The target is an archaeal lipoyl synthase, possibly a single domain of it.

Target sequence: MIAGEVCTRGCRFCAVGTVRTPPDLDPEEPRELADAVKRMGLSYAVITVVNRDDLSDGGASHYKECIQRVSETNPGVGLELLCSDLDGNLDSLEMLLEGLPLKVFAHNVECVPRLDSVVRDPRASFEQSLKILRYAKEIRPDLMTKTSLMVGLGETDEEISEAMAMVREAGVDMITLGQYLQPSIRHLPIDRFPEPESFADWDGTARGLGFRAVASGPLVRSSYRAGLLWEEAMGGEPVVTRDSTGSAVSHIFSAERATSAKVENP

Starting nanobody, numbered sequentially along the chain: QVQLQESGGGLVQPGGSLRLSCAASGFTFSKNGMRWYRQAPGEEREFVAFISLSGRFTNYADSVKGRFTISRDNGKNTLYLQMNSLKPEDTAVYFCVASQRGFNLSWGQGTQVTVSS

A model of the two together, with the target as the first chain:
Amino acid sequence: MIAGEVCTRGCRFCAVGTVRTPPDLDPEEPRELADAVKRMGLSYAVITVVNRDDLSDGGASHYKECIQRVSETNPGVGLELLCSDLDGNLDSLEMLLEGLPLKVFAHNVECVPRLDSVVRDPRASFEQSLKILRYAKEIRPDLMTKTSLMVGLGETDEEISEAMAMVREAGVDMITLGQYLQPSIRHLPIDRFPEPESFADWDGTARGLGFRAVASGPLVRSSYRAGLLWEEAMGGEPVVTRDSTGSAVSHIFSAERATSAKVENP
Amino acid sequence: QVQLQESGGGLVQPGGSLRLSCAASGFTFSKNGMRWYRQAPGEEREFVAFISLSGRFTNYADSVKGRFTISRDNGKNTLYLQMNSLKPEDTAVYFCVASQRGFNLSWGQGTQVTVSS
Repeated sequence: MIAGEVCTRGCRFCAVGTVRTPPDLDPEEPRELADAVKRMGLSYAVITVVNRDDLSDGGASHYKECIQRVSETNPGVGLELLCSDLDGNLDSLEMLLEGLPLKVFAHNVECVPRLDSVVRDPRASFEQSLKILRYAKEIRPDLMTKTSLMVGLGETDEEISEAMAMVREAGVDMITLGQYLQPSIRHLPIDRFPEPESFADWDGTARGLGFRAVASGPLVRSSYRAGLLWEEAMGGEPVVTRDSTGSAVSHIFSAERATSAKVENP
Repeated sequence: QVQLQESGGGLVQPGGSLRLSCAASGFTFSKNGMRWYRQAPGEEREFVAFISLSGRFTNYADSVKGRFTISRDNGKNTLYLQMNSLKPEDTAVYFCVASQRGFNLSWGQGTQVTVSS
């Protein structure tokens, strides 16, 4: 996770700490992140951010510097950015994505539109998230775009299908669906635990809508097998199972075996 | 209220050229990506070209690459489409399209382009 350890938003599903005036950006973070990726020997890295609404560009210039430094220090490593909504600022998004050496631009819609005000910070919305995802695809059609939905927050099955259709219509290529897990008793309660068959049905629905890569299952997270999911989106074979959960450094979760950046076993 | 007014359509022979214009008002033109779409009789609307808010990014449908050029003048709140080497299959109503707040799109009324064989 870059741009600090705390977020300017207080989403009701998120365990990340919230402040209104976070610490200044670390000018050494781009170099330190690039060195960490090199030491880990990754073939594919997912880099995550917190919301920085206190910054005029939402942190975009800092994120760009981080990704550029990781790419320069680690040639051949596939890069995915799990980005904030940049407060809907398309100027910041355009500056961020210009010449950026990414494979995947990701931004999570998190929940169906009806649940925005219940689940997400008031400054976030499904509509604003789709605005960011659509524009990213329009300015960089070479990038795969990716989002995630959590299930079990109070949505209906029909609302999930409708949300996936809206996401696909905005041009998003890749989607993951996973079970909402309550971080603590103070976070939103879990509404339901869908059966594995429901996740299989949503996988089929998403593929029928034209998503190029889909991961749907109770243990799926937004970083679930990200390198292999990207390869599936590029026309590769369906994803093999791999999983990891958050850590302080970026929650870089697609730590793949350093055998090749190009291929993974089915 | 978003207002998009296309002009410059007409009848042209194959191999000819036209330049479409779209006058925009009711939103901050320089803060929005702009698009051209077209619709031939009996067909769905199809993407033609995109230009980013700064003009630094442009993208085209495969069917028009190398023949059409999208451009914008943020000082005049105007979007353009230069269409060269026109073919009969380019015959359609051409729409100027803007983003609104959120992800919804706003459409102009369209201008007819006819390429007669």

All structures and binding effects described here come from computation, and none has been measured.

## Round 1: position 105

With Leu105Asp in the binder's CDR3, predicted binding is stronger. The leucine only grazes the target's Arg134, whereas aspartate forms a salt bridge with it. That charge pairing probably outweighs the contacts that the binder's Phe103 loses with target Leu130 and Arg134. Asp105 enters the template, the best design so far.

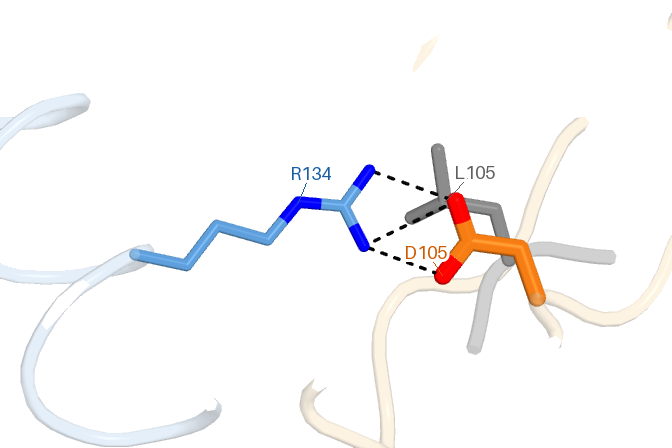
Leu105Asp beside Arg134, with the old side chain gray, the new one orange and target residues blue. In every panel, a dashed line is a polar contact in that particular model; a bond that most other predictions lack is treated as absent in the text.

## Round 2: position 33

Gly33Arg, in CDR1, is computed to be strongly unfavorable. Glycine makes little contact with the target's Tyr135, while arginine lies against it and forms a salt bridge with target Glu138. However, the binder's Phe50 loses Tyr135 and other contacts shift, suggesting that the long side chain disturbs the surrounding fit. Gly33 stays.

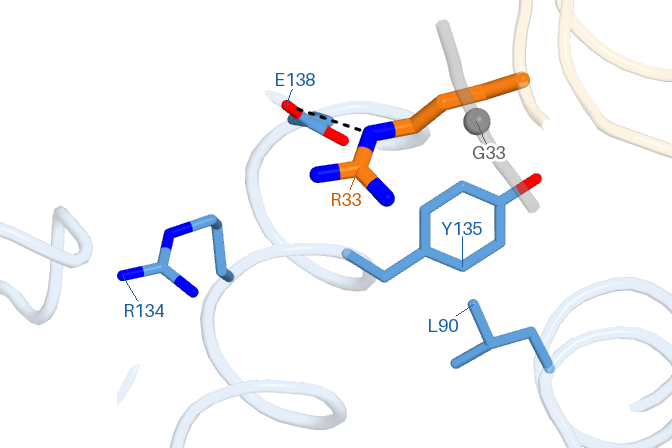
Gly33Arg with target residues Leu90, Arg134, Tyr135 and Glu138.

## Round 3: position 32

Predicted binding is weaker with Asn32Phe, also in CDR1. Neither side chain touches the target consistently. Elsewhere, the binder's Phe50 loses target Tyr135, and its Phe103 trades target Glu127 for Leu130. These indirect changes offer no clear explanation, and the template keeps Asn32.

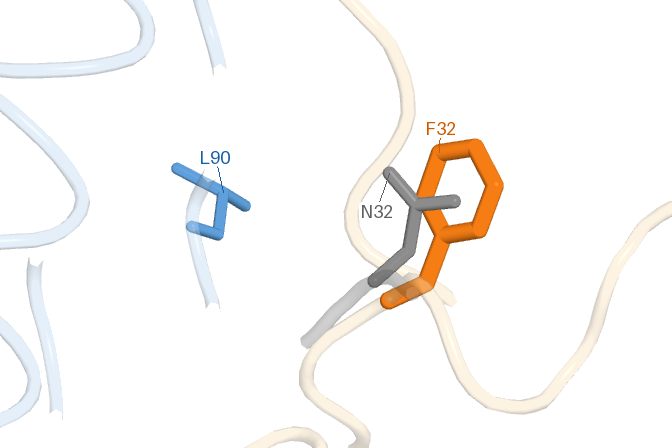
Asn32Phe near the target's Leu90.

## Round 4: positions 53 and 102

Leu53Ile + Gly102Ala is computed to be favorable. In CDR2, Ile53 keeps the leucine's contacts with target Leu90, Asp91, Glu94 and Tyr135, and adds a backbone hydrogen bond to Glu94. In CDR3, the loose contacts of Gly102 give way to backbone hydrogen bonds with target Glu127 and Arg134 and packing against Leu130.

The binder's Phe103 also moves off target Glu127 and onto Leu130, Glu169 and Ala170. A better-seated CDR3 is a plausible reason for the gain, though the two substitutions cannot be separated. Both are carried forward.

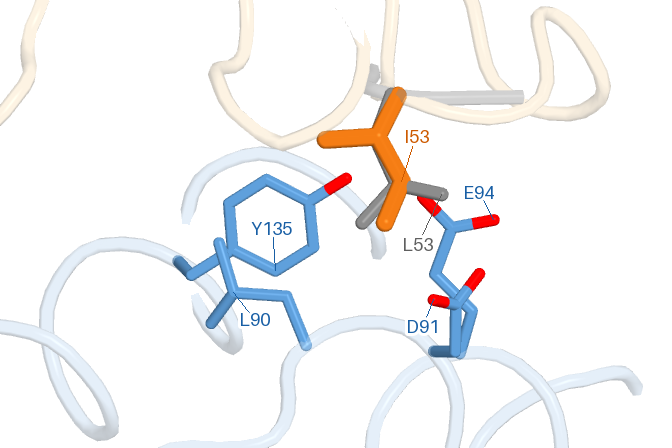
Leu53Ile among target residues Leu90, Asp91, Glu94 and Tyr135.

## Round 5: positions 57 and 102

Phe57Arg + Ala102Trp makes predicted binding much weaker. In CDR2, Arg57 hydrogen-bonds to the backbone of target Ile139 but gives up the phenylalanine's contacts with Glu94 and Glu98, and the binder's Arg56 loses its salt bridge to Glu94. Trp102 spreads toward target Met166, Glu169 and Ala170, loses the backbone hydrogen bond to Glu127, and appears to displace binder Phe103 from Leu130. Either change could be responsible, and neither is kept.

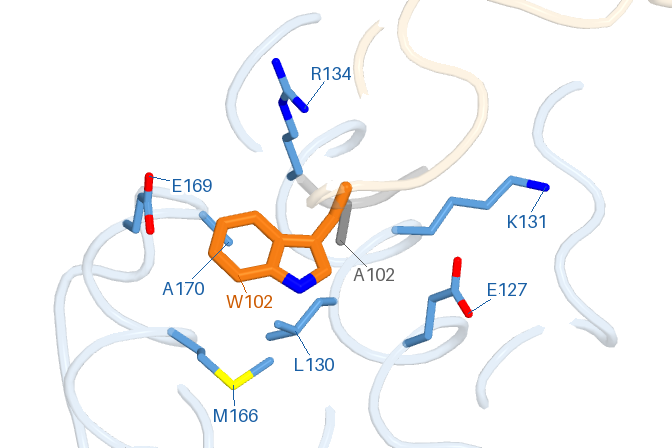
Ala102Trp with target residues including Glu127, Leu130, Arg134 and Met166.

## Round 6: position 99

Ser99Glu, in CDR3, leaves predicted binding essentially unchanged. Serine hardly reaches the target's Arg134, while glutamate lies along it and forms a salt bridge. The new carboxylate also sits close to target Glu138, so attraction and repulsion may roughly cancel. The template retains Ser99.

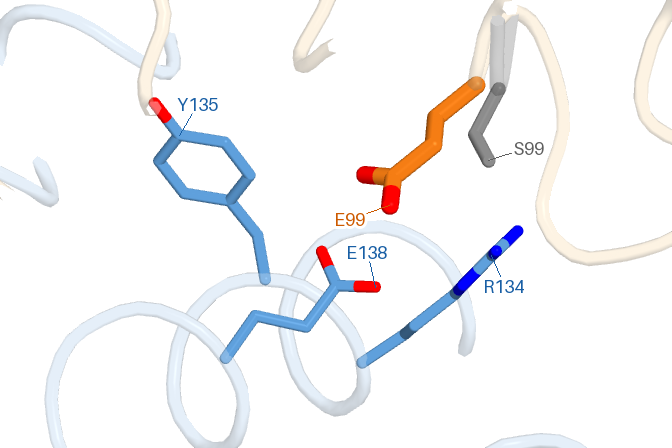
Ser99Glu with the target's Arg134, Tyr135 and Glu138.

## Round 7: positions 54 and 103

Ser54Asn + Phe103Ala is computed to be unfavorable. The hydrogen bond from CDR2 position 54 switches from target Glu94 to Asp91, and binder Arg56 loses its salt bridge to Glu94. In CDR3, alanine cannot cover the patch of target Leu130, Met166, Glu169 and Ala170 that the phenyl ring occupies. Both ends of the interface give something up, so the cost cannot be apportioned. The pair is dropped.

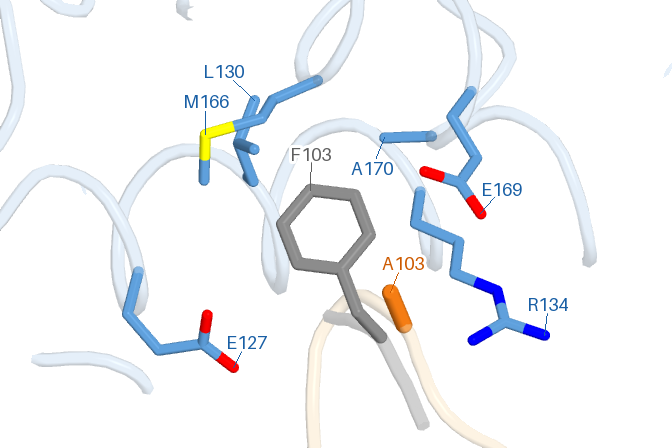
Phe103Ala with target residues including Leu130, Met166, Glu169 and Ala170.

## Round 8: position 105

Predicted binding is much weaker with Asp105Gln. The salt bridge to the target's Arg134 dwindles to a glancing contact, with no other change at the interface. Glutamine is polar but neutral, which suggests that this position needs the negative charge and that hydrogen-bonding capacity alone is insufficient. Asp105 stays.

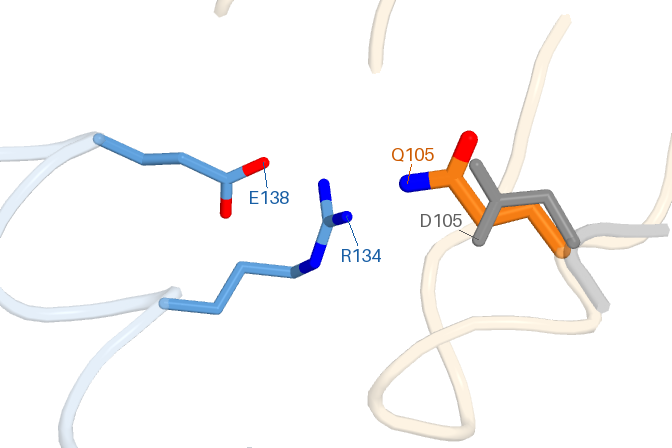
Asp105Gln near target Arg134 and Glu138.

## Round 9: positions 52 and 99

Ser52Tyr + Ser99Glu is computed to be highly unfavorable. The model cannot place this binder reliably, so there are no new contacts to interpret. Since Ser99Glu alone is neutral, suspicion falls on the tyrosine. In the template, CDR2's small Ser52 hydrogen-bonds to target Glu94, and an aromatic ring may not fit there. Neither substitution is adopted.

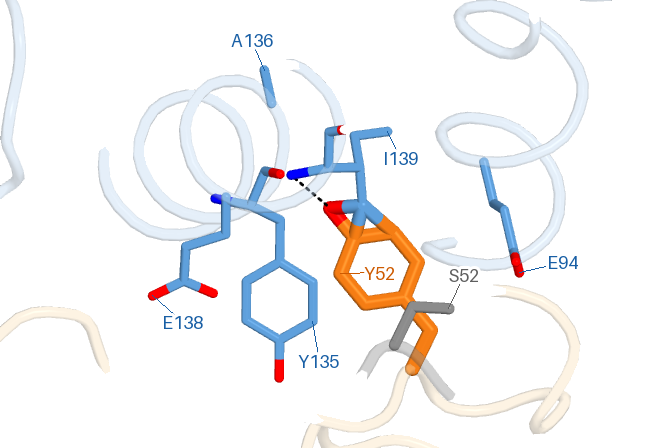
Ser52Tyr with target residues including Glu94, Tyr135 and Ile139.

## Round 10: position 33

With Gly33Glu, predicted binding is far weaker. Glutamate makes fuller contact with the target's Tyr135 than glycine does, but brings its charge close to target Glu138, and binder Ile53 loses its packing against Glu94. Repulsion may contribute, yet arginine also fares badly here despite its complementary charge. Lack of room is the likelier shared cause, and the glycine remains.

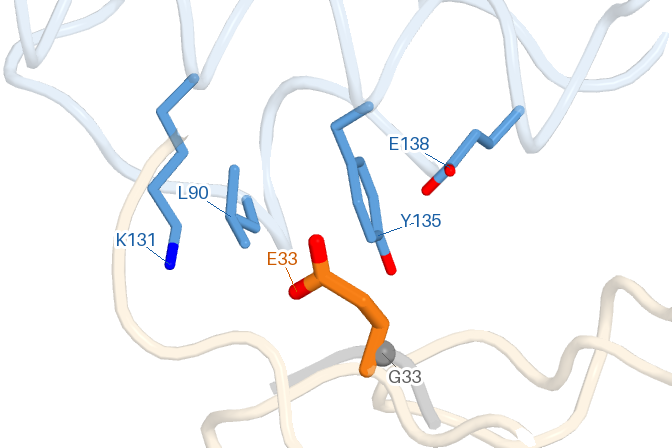
Gly33Glu with target residues Leu90, Lys131, Tyr135 and Glu138.

## Round 11: positions 102 and 105

The pair Ala102Phe + Asp105Arg is computed to be strongly unfavorable. Phe102 rests against target Glu127 and Lys131 but loses alanine's contact with Leu130 and backbone hydrogen bond to Glu127, while binder Phe103 leaves target Met166. Arg105 finds no stable partner, as expected of a positive charge near the target's Arg134. Judging from round 8, losing that salt bridge could suffice, so the phenylalanine's share is uncertain. The template is unchanged.

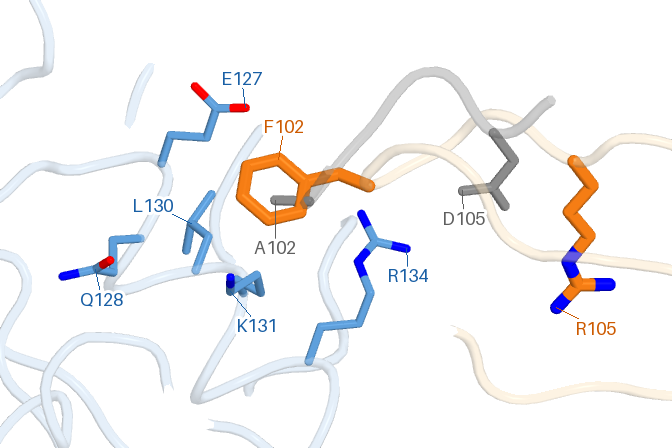
Ala102Phe + Asp105Arg with target residues including Glu127, Lys131 and Arg134.

## Round 12: positions 50 and 99

Phe50Lys + Ser99Ile gives much weaker predicted binding. No trustworthy binding arrangement emerges for this variant. In the template, CDR2's Phe50 sits against target Glu138 and Ile139, while Ser99 only brushes Arg134. Replacing an aromatic surface with a flexible, charged chain could be costly, but the branched isoleucine might also be at fault. Both are discarded.

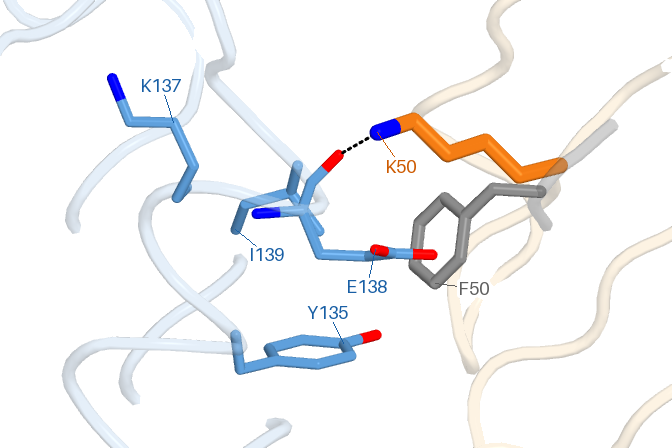
Phe50Lys with the target's Tyr135, Lys137, Glu138 and Ile139.

## Round 13: position 100

Gln100Leu, in CDR3, is computed to be about neutral. A marginal contact with the target's Lys131 becomes a backbone hydrogen bond. That bond needs no particular side chain, and leucine gains no packing, so the side chain here probably matters little. Gln100 is retained.

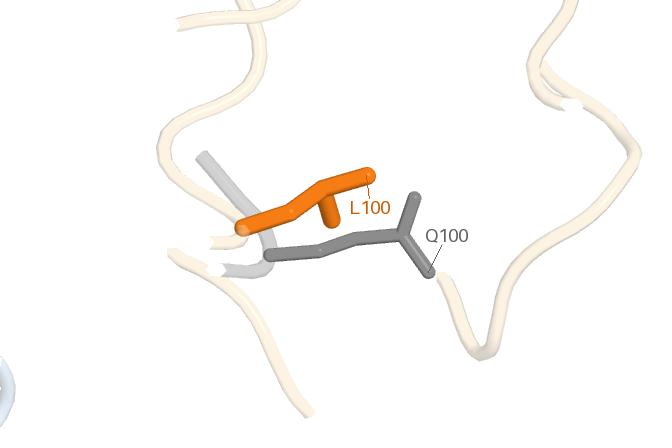
Gln100Leu, with no target residue close enough to be drawn.

## Round 14: positions 99 and 101

Predicted binding is stronger with Ser99Glu + Arg101Gly. Glu99 again forms a salt bridge with target Arg134 while sitting near Glu138. Arg101 only skims target Glu127 and Arg134, whereas Gly101 makes a backbone hydrogen bond to Arg134. Binder Ile53 loses its packing against target Glu94.

Because Ser99Glu alone is neutral on this template, the gain seems to require Gly101, by itself or together with the glutamate. Glycine may let CDR3 settle closer, and it removes a positive charge from a basic part of the target. Both substitutions join the template.

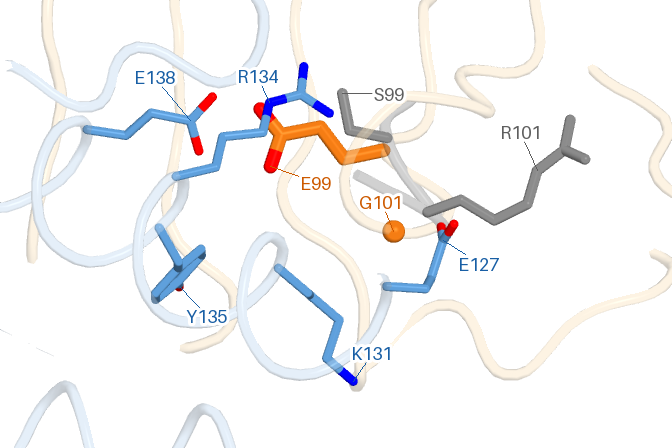
Ser99Glu + Arg101Gly with target residues including Glu127, Arg134 and Glu138.

## Round 15: positions 53 and 102

Ile53Leu + Ala102Val is computed to be unfavorable. Leu53 exchanges packing with target Asp91 for packing with Glu94. Val102 touches more of the target, including Lys131 and Ala170, but loses the backbone hydrogen bond to Glu127, as tryptophan and phenylalanine do. That pattern hints at a size limit, although the reversion at 53 may also contribute. Ile53 and Ala102 stay.

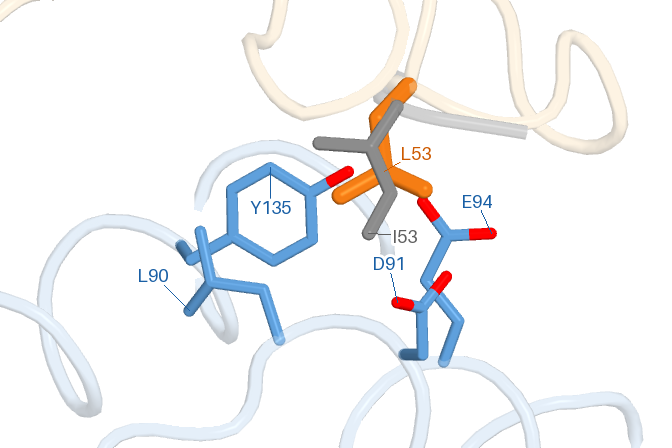
Ile53Leu among the target's Leu90, Asp91, Glu94 and Tyr135.

## Round 16: positions 101 and 103

With Gly101Gln + Phe103Ala, predicted binding is far weaker. Gln101 lacks glycine's backbone hydrogen bond to target Arg134, and Ala103 no longer engages the patch around target Leu130 and Met166. Binder Glu99 also loses its salt bridge to Arg134. Much of CDR3 appears to loosen, and new contacts from binder Arg56 to target Asp91, Glu94 and Met95 do not compensate. Neither substitution is kept.

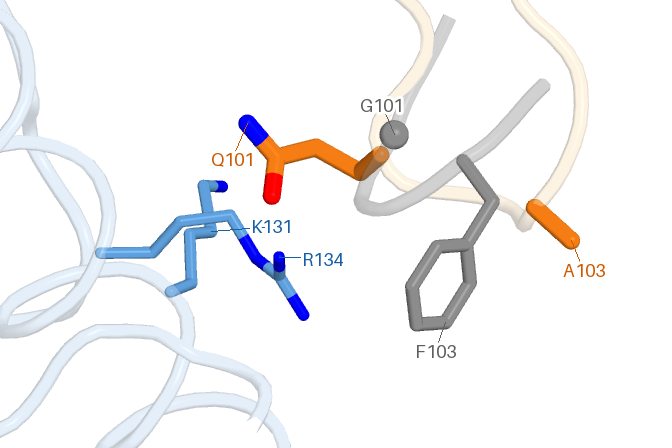
Gly101Gln + Phe103Ala near target Lys131 and Arg134, with the old binder superimposed on the new pose.

## Round 17: position 105

Asp105Gln, now on the template carrying Glu99 and Gly101, is again computed to be strongly unfavorable. The salt bridge to target Arg134 disappears, and so does the backbone hydrogen bond from binder Gly101. Glu99 apparently cannot stand in for the aspartate, which may help hold the loop in place. Asp105 is retained.

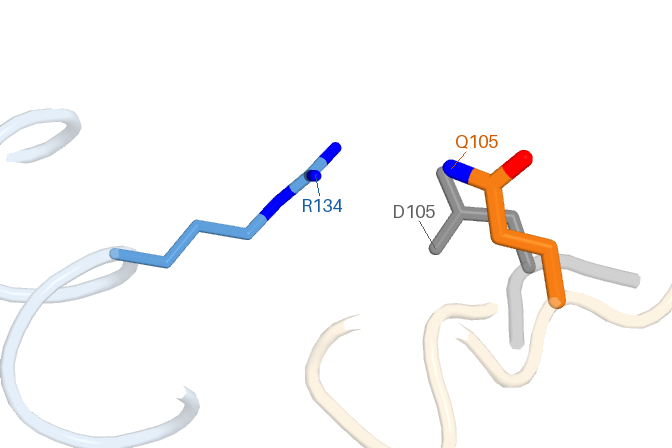
Asp105Gln beside the target's Arg134.

## What this target wants

The best design is the template from round 14, carrying Leu53Ile + Ser99Glu + Arg101Gly + Gly102Ala + Leu105Asp. Its interface is modelled with confidence, and its predicted binding is far stronger than that of the starting nanobody.

Final sequence: QVQLQESGGGLVQPGGSLRLSCAASGFTFSKNGMRWYRQAPGEEREFVAFISISGRFTNYADSVKGRFTISRDNGKNTLYLQMNSLKPEDTAVYFCVAEQGAFNDSWGQGTQVTVSS

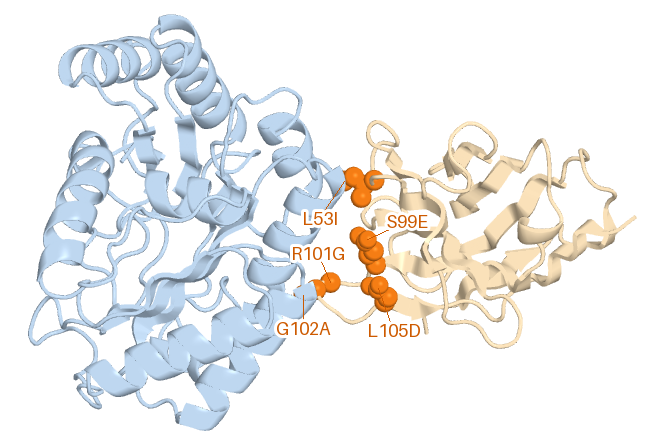
The final complex, with the target pale blue, the binder pale orange and side chains that differ from the start as orange spheres.

The predictions favor a CDR3 organized around the target's helical Arg134. A negative charge at binder position 105 has the clearest support, while Glu99 adds a salt bridge that brings no gain alone. Small residues, Gly101 and Ala102, suit the close backbone approach to Arg134 and Glu127, and the aromatic Phe103 covers target Leu130, Met166, Glu169 and Ala170. These last three binder positions were changed only in pairs, so their preferences are less certain.

The target's other helical patch is acidic with hydrophobic stretches. The favored design meets target Glu94 with the small hydroxyls of Ser52 and Ser54, and pairs binder Lys31 with Asp91, Arg35 with Glu138, and Arg56 with Glu94 and Glu98. Binder Ile53 supplies aliphatic packing against target Leu90 and Tyr135, and the rings of Phe50 and Phe57 contact target Ile139.

The predictions argue against a neutral or positive residue at binder position 105, long side chains of either charge at 33 and phenylalanine at 32. More tentatively, they disfavor bulk at 52 or 102 and loss of the rings at 50, 57 or 103. On this surface, added contacts bring no predicted benefit when they come at the expense of the existing fit.